Tuning a nanobody against Cas6

The target is Cas6, a CRISPR-associated endoribonuclease from Bacteroidota, and the starting design is a 126-residue nanobody that meets it mainly through the CDR1 and CDR3 loops. Every structure here is a computer model, and every effect on binding is predicted from those models rather than measured.

Target sequence: MRIYLRLSRNQKVIPFTYQELLVGVIHKWIGSDNVIHGKSGQYSFSWIQNTSATKEGINLGYNSYFFVGSLSDALIKTIIKGIRENPEMFCGVKVTDIQIKNIPDFGKSERFLMASPVLLKIKAEDKIRHVTLLDKDFEEILTNNLKRKLEKAELSSEGFSITLNPDTDYRKTKLVTYKGIENKTSLAPIIINGTQEQIAFVWCNGLGNSTGIGFGAIK

Starting nanobody: DVQLVESGGGLVQAGGSLRVSCAASGRTFIIGGMGWFRQAPGKEREFVAAINWDRGNTYYADSVKGRFTISRDSAKNTVYLQMNSLKPEDTAVYYCAAAVLFLKLTAGNPRGYNYWGQGTQVTVSS

Backbone model:
Amino acid sequence: MRIYLRLSRNQKVIPFTYQELLVGVIHKWIGSDNVIHGKSGQYSFSWIQNTSATKEGINLGYNSYFFVGSLSDALIKTIIKGIRENPEMFCGVKVTDIQIKNIPDFGKSERFLMASPVLLKIKAEDKIRHVTLLDKDFEEILTNNLKRKLEKAELSSEGFSITLNPDTDYRKTKLVTYKGIENKTSLAPIIINGTQEQIAFVWCNGLGNSTGIGFGAIK
Amino acid sequence: DVQLVESGGGLVQAGGSLRVSCAASGRTFIIGGMGWFRQAPGKEREFVAAINWDRGNTYYADSVKGRFTISRDSAKNTVYLQMNSLKPEDTAVYYCAAAVLFLKLTAGNPRGYNYWGQGTQVTVSS
Repeated sequence: MRIYLRLSRNQKVIPFTYQELLVGVIHKWIGSDNVIHGKSGQYSFSWIQNTSATKEGINLGYNSYFFVGSLSDALIKTIIKGIRENPEMFCGVKVTDIQIKNIPDFGKSERFLMASPVLLKIKAEDKIRHVTLLDKDFEEILTNNLKRKLEKAELSSEGFSITLNPDTDYRKTKLVTYKGIENKTSLAPIIINGTQEQIAFVWCNGLGNSTGIGFGAIK
Repeated sequence: DVQLVESGGGLVQAGGSLRVSCAASGRTFIIGGMGWFRQAPGKEREFVAAINWDRGNTYYADSVKGRFTISRDSAKNTVYLQMNSLKPEDTAVYYCAAAVLFLKLTAGNPRGYNYWGQGTQVTVSS
């Protein structure tokens, strides 16, 4: 299930580093630290869409929103309840409306955009390697990351793959600071090949590591 | 992204009926709702009808309520506007529009729509 959260205009300019503020709001709506920690890899959320940049941050407009996806309908319902109890966010922003989106009917090959930067990390020789789209093994490592998540969810990983979309040159790395830690991330159009069930899983869960703190949502 | 193509426009006598269609292609899974707007010569674009894609809720301008019906075919990614009891004042170019975020407030507001078709001419003769 995915919910789209329509936002009011901000009263104060939103800092470019607002990801931590989004995490704080989502955790407030979920309400339980034990639920959050136990479920941090079971949902994803986008960054704010349809914004205007300024020197100091971003401003929201009429059609600004972000979305949260999860395979747990119970988690999504908890977030909806939390929003209804307190729709306030930050910088004077509030949630003004909620759209529930059913899982689409996907084909066997679907094109997506990244709605929040993709973080991909692997352990190599007792060190953490940050993998970006500049690395030749990016597609392989990302595909294997999602295959392991599919298998952990008791889903087949057969025939599943993710590739960068060859029809465009738009590919960007981004340095994202979260709680004082810098993370190398990727933004690119992608193609996901698989069954309806496999693509629906990724659409709800997101890509790569740390989706529960605002990485790897797809649109 | 998403491409919208209208069809079914034409000339019809007053009191007659016409159905216009809008087929969506590309990344159609992002569509949260679709609508119809129209523009007569020398007038501003006005809302006609809209539909929430997943829930099927419909919205109509007062000027077309009871005469026009919006519907969808999810399998074909197509929205229809059935126009009955047509009047000369219904003469306009009819534009299909699609929104990623579709809420009650989106329906009548052209700023809430992300994708637009090229339009199809509907002419109602007396």

Numbering runs sequentially along each chain. In CDR1, R27 reaches target L113 and K219, while F29 nestles among target P104, F106, E110 and F112. CDR2 contributes a salt bridge from D54 to target K101. CDR3 lies across the target's strands, forming backbone hydrogen bonds to target Q99, and extends to Y62 on a target loop.

Problem: What does D54N, which removes a negative charge from CDR2, do to the design?

Solution: It brings a predicted loss, so the starting design remains the running best. Aspartate rests against target K101 and pairs with its charge, whereas asparagine only grazes it. The two are nearly the same size, making the lost attraction a likely cause, though binder L103 also slips off target Q99.

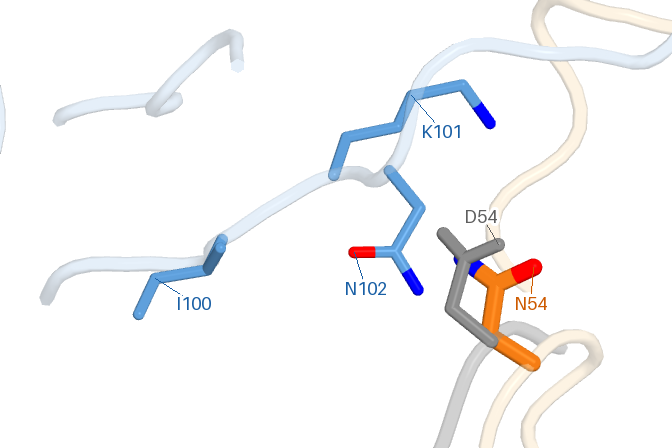
D54N is shown with the old side chain in gray, the new one in orange, and target I100, K101 and N102 in blue. The close-ups each come from a single predicted structure, whose polar contacts are dashed; some don't hold up in repeat predictions, and the text doesn't count them.

Problem: How does R27K, an exchange of positive residues in CDR1, fare?

Solution: The change is predicted to be very damaging. Arginine lies against target L113 and hydrogen-bonds to the backbone of target K219; with lysine, the nanobody cannot be placed reliably. Arginine's reach and its broad hydrogen-bonding tip probably matter beyond its charge.

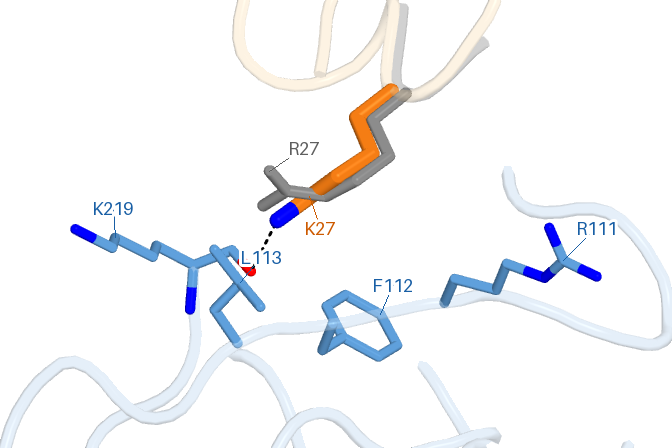
R27K is shown beside target R111, F112, L113 and K219.

Problem: What happens when N109L makes a polar CDR3 position hydrophobic?

Solution: A large predicted loss follows. Asparagine both touches target Y62 and hydrogen-bonds to it. Leucine's side chain cannot make that bond, which may be why the mutant has no dependable modelled complex.

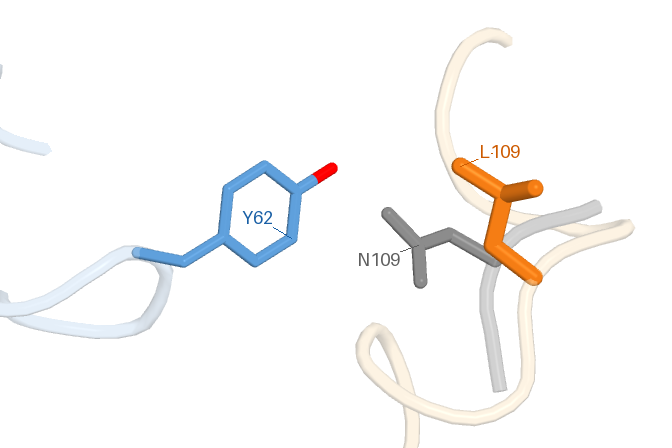
N109L is shown with target Y62.

Problem: What comes of L103I, which moves a side-chain branch in CDR3?

Solution: This mutant takes a large predicted loss. Leucine fits against target R6, D97 and Q99, while isoleucine leaves the binding arrangement uncertain. The two are isomers, so the site appears sensitive to shape.

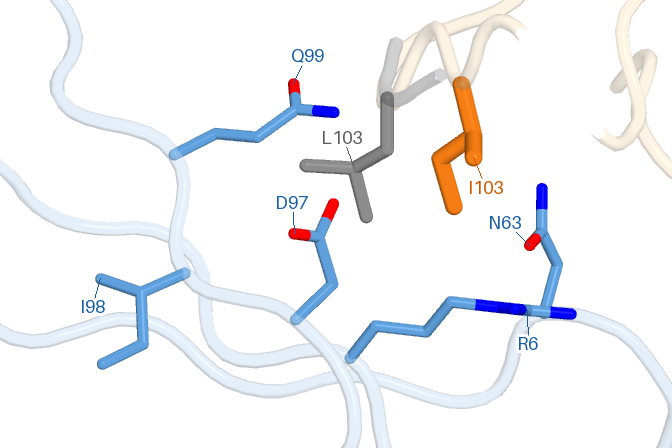
L103I is shown among target R6, N63, D97, I98 and Q99.

Problem: And the reverse exchange in CDR1, I30L?

Solution: It is predicted to be severely damaging. Isoleucine only brushes target K219, yet the mutant yields no trustworthy placement. The contacts do not explain a loss this large.

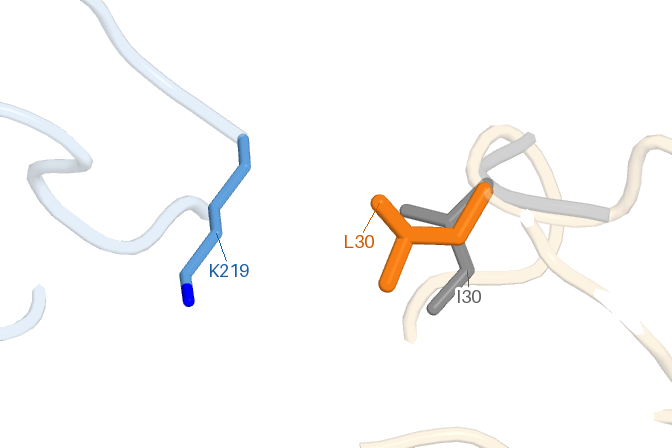
I30L is shown next to target K219.

Problem: What is the effect of adding a long side chain to CDR3 with G112M?

Solution: The predicted loss is large. Glycine sits at the fringe of target Y62 and N63, and with methionine the complex becomes uncertain. There may be too little room, or the loop may need glycine's flexible backbone.

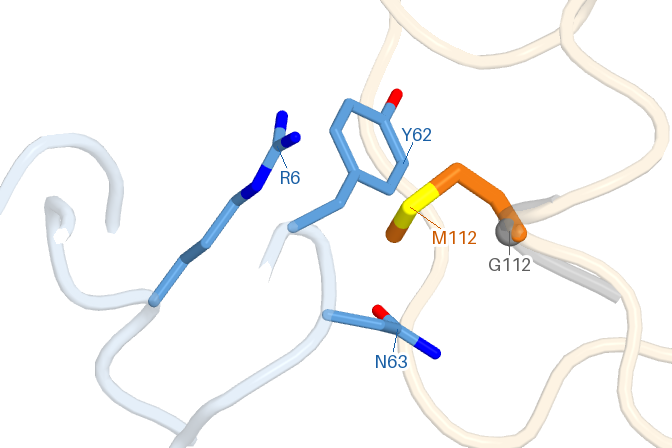
G112M is laid onto the earlier design's pose, near target R6, Y62 and N63.

Problem: How does the design respond to G32S, which adds a small polar side chain to CDR1?

Solution: The result is a predicted gain, and this mutant becomes the running best. Glycine hardly reaches target Q99, but serine hydrogen-bonds to it. Binder F29 also picks up target W203, while binder L103 loses its contact with Q99. Those same shifts accompany the unfavorable D54N, so the new hydrogen bond is the likelier source of the gain.

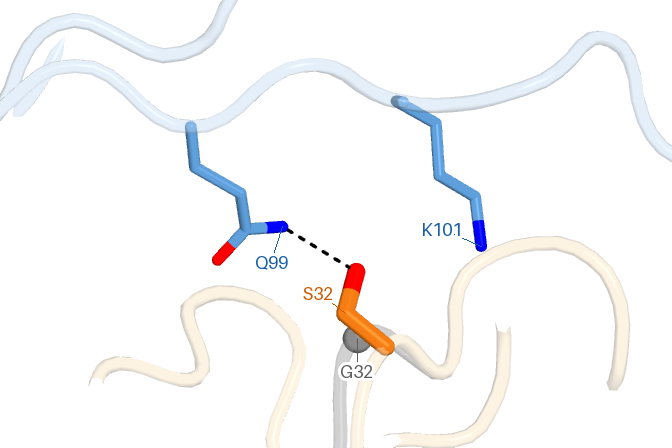
G32S is shown with target Q99 and K101.

Problem: With S32 in place, what does L101M do in CDR3?

Solution: It is predicted to be strongly advantageous and joins G32S in the running best. Just before the change, leucine contacts target Y4, R6 and Q99; methionine contacts Y4, R6 and Y65. Its flexible, unbranched chain plausibly settles better against the tyrosines.

Other adjustments may contribute. Binder L103 regains target Q99, binder T106 meets target R6, and binder D54 trades its salt bridge for a hydrogen bond to the backbone of target N102.

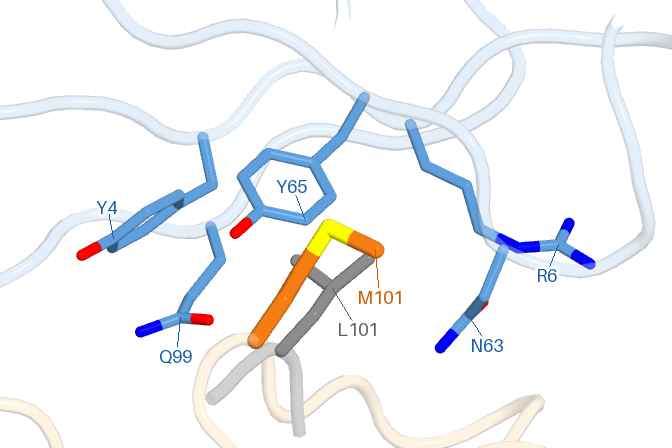
L101M is shown among target Y4, R6, N63, Y65 and Q99.

Problem: What follows when F29L replaces an aromatic ring in CDR1 with a branched chain?

Solution: The outcome is a large predicted loss. Phenylalanine lies in a largely hydrophobic patch formed by target P104, F106, E110, F112 and W203. The mutant cannot be positioned with confidence, perhaps because leucine is too small and lacks a flat face for those aromatic neighbors.

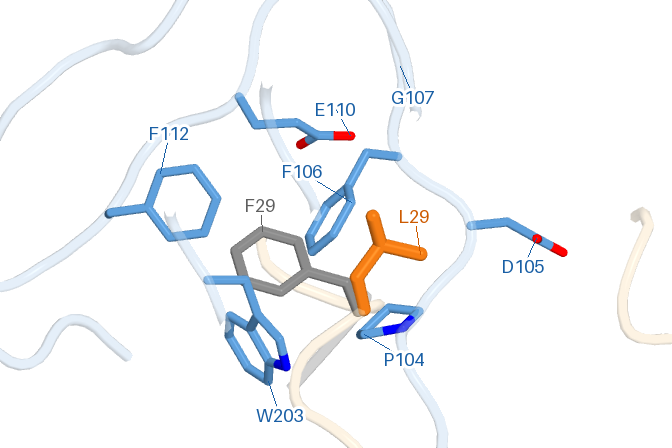
F29L is laid onto the earlier design's pose, with target residues including P104, F106, E110, F112 and W203.

Problem: How does a larger side chain in CDR3, L103W, compare with the running best?

Solution: It is predicted to be highly damaging. Tryptophan keeps leucine's contacts with target R6, D97 and Q99 and adds target Y4, L5 and I98. However, binder V100 loses Y4, and binder M101 and T106 both lose R6. The bulky ring seems to win its contacts by displacing its neighbors.

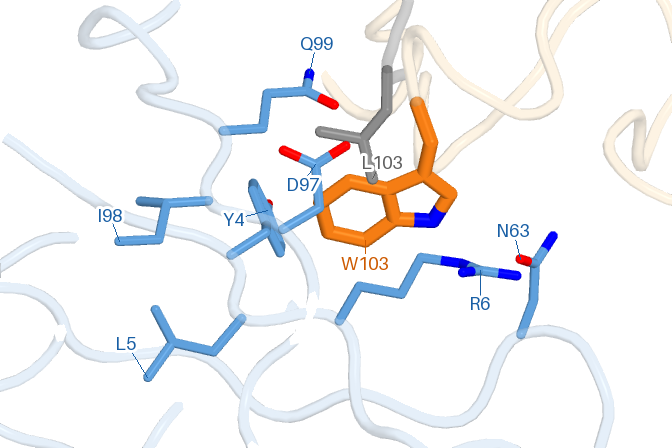
L103W is shown with target Y4, L5, R6, N63, D97, I98 and Q99.

Problem: What does F102P do to CDR3?

Solution: It produces a large predicted loss. The backbone of F102 hydrogen-bonds to target Q99, but the mutant sits differently on the target, with proline only skimming target L113. Proline restricts the backbone and has no amide hydrogen to donate, and either property could disrupt pairing with the target strand.

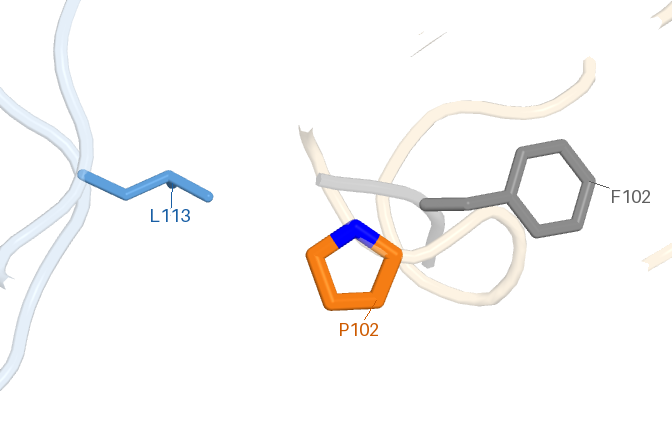
F102P is shown near target L113, with the old binder laid onto the new pose.

Problem: Where does L103H, which puts a polar ring in CDR3, leave the design?

Solution: Far behind, with another predicted loss. Histidine gives up leucine's contact with target R6 and makes only glancing contact with D97 and Q99. Some contacts form elsewhere, but binder S32 loses its hydrogen bond to Q99 and binder F29 loses target E110. Together with the isoleucine and tryptophan mutants, this suggests that the site favors leucine's particular size and shape.

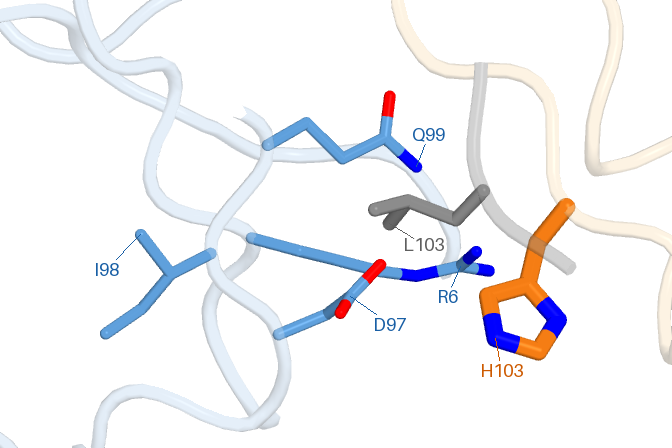
L103H is shown beside target R6, D97, I98 and Q99.

Problem: How does a flexible hydrophobic chain perform in CDR1, as F29M?

Solution: The change is predicted to be very damaging. It removes the ring that lies against target P104, F106, F112 and W203, and no convincing complex emerges. As with leucine, hydrophobicity alone appears insufficient here.

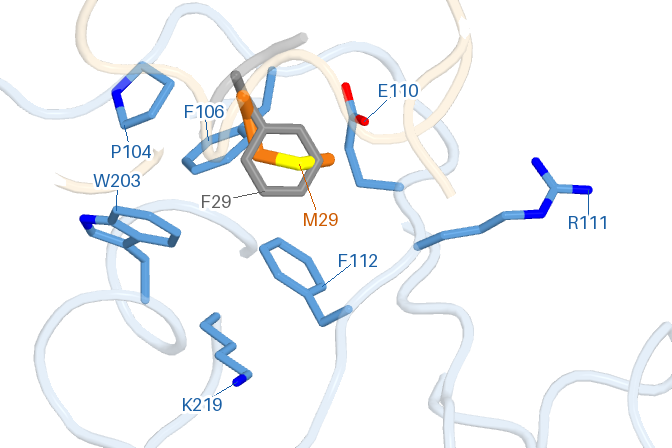
F29M is shown among target P104, F106, E110, R111, F112, W203 and K219.

Problem: What results from introducing an amide into CDR3 with V100N?

Solution: The mutant shows a large predicted loss. In the running best, valine leans on target Y4; with asparagine, the nanobody's placement is unresolved. A polar amide is probably a poorer partner for that ring.

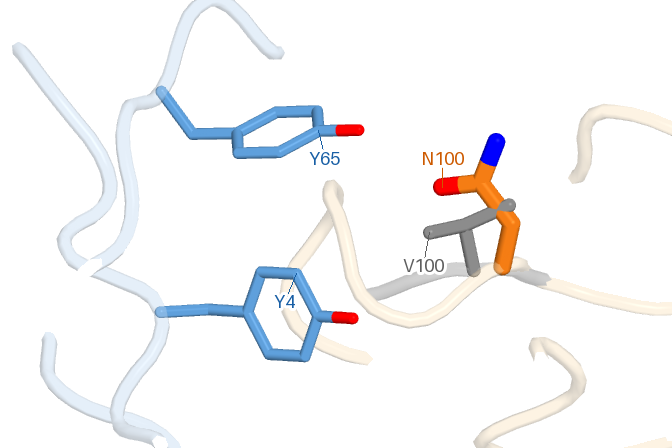
V100N is laid onto the earlier design's pose, beside target Y4 and Y65.

Problem: What happens when R27S shortens a CDR1 side chain?

Solution: The predicted loss is large, and the running best stands. Arginine now lies along target R111 and L113 and hydrogen-bonds to the backbones of target R111 and K219. Serine is presumably too short to do this and, like lysine, gives no reliable complex.

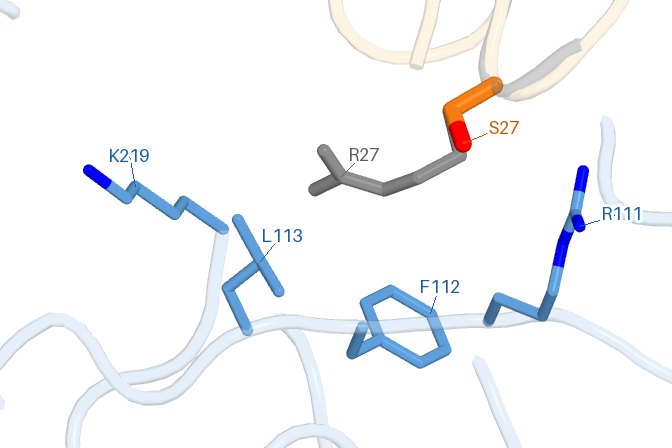
R27S is laid onto the earlier design's pose, with target R111, F112, L113 and K219.

The best design overall carries G32S and L101M. It has a confidently modelled interface and a large predicted gain over the start.

Final nanobody: DVQLVESGGGLVQAGGSLRVSCAASGRTFIISGMGWFRQAPGKEREFVAAINWDRGNTYYADSVKGRFTISRDSAKNTVYLQMNSLKPEDTAVYYCAAAVMFLKLTAGNPRGYNYWGQGTQVTVSS

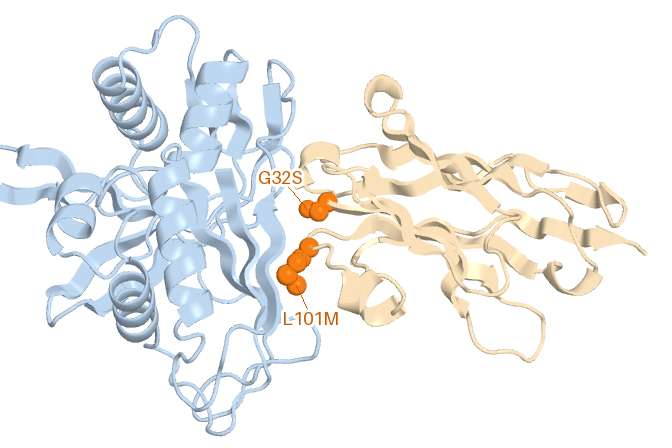
The final complex is shown with the target in pale blue, the nanobody in pale orange, and the side chains changed by G32S and L101M as orange spheres.

For this face of Cas6, the predictions favor a CDR1 with arginine at 27 to reach the target backbone, phenylalanine at 29 for the aromatic patch, and a small hydrogen-bonding serine at 32 facing target Q99. In CDR2, they prefer aspartate to asparagine at 54. In CDR3, they favor closely fitted hydrophobic side chains over the target's strands: valine at 100, methionine at 101 and leucine at 103. They also favor a backbone at 102 that can bond to target Q99, and asparagine at 109 for target Y62.

The predictions argue against proline at binder position 102, extra bulk at 103 or 112, and polar replacements at 100 or 103. Even conservative exchanges deserve caution, since R27K, I30L and L103I all bring large predicted losses.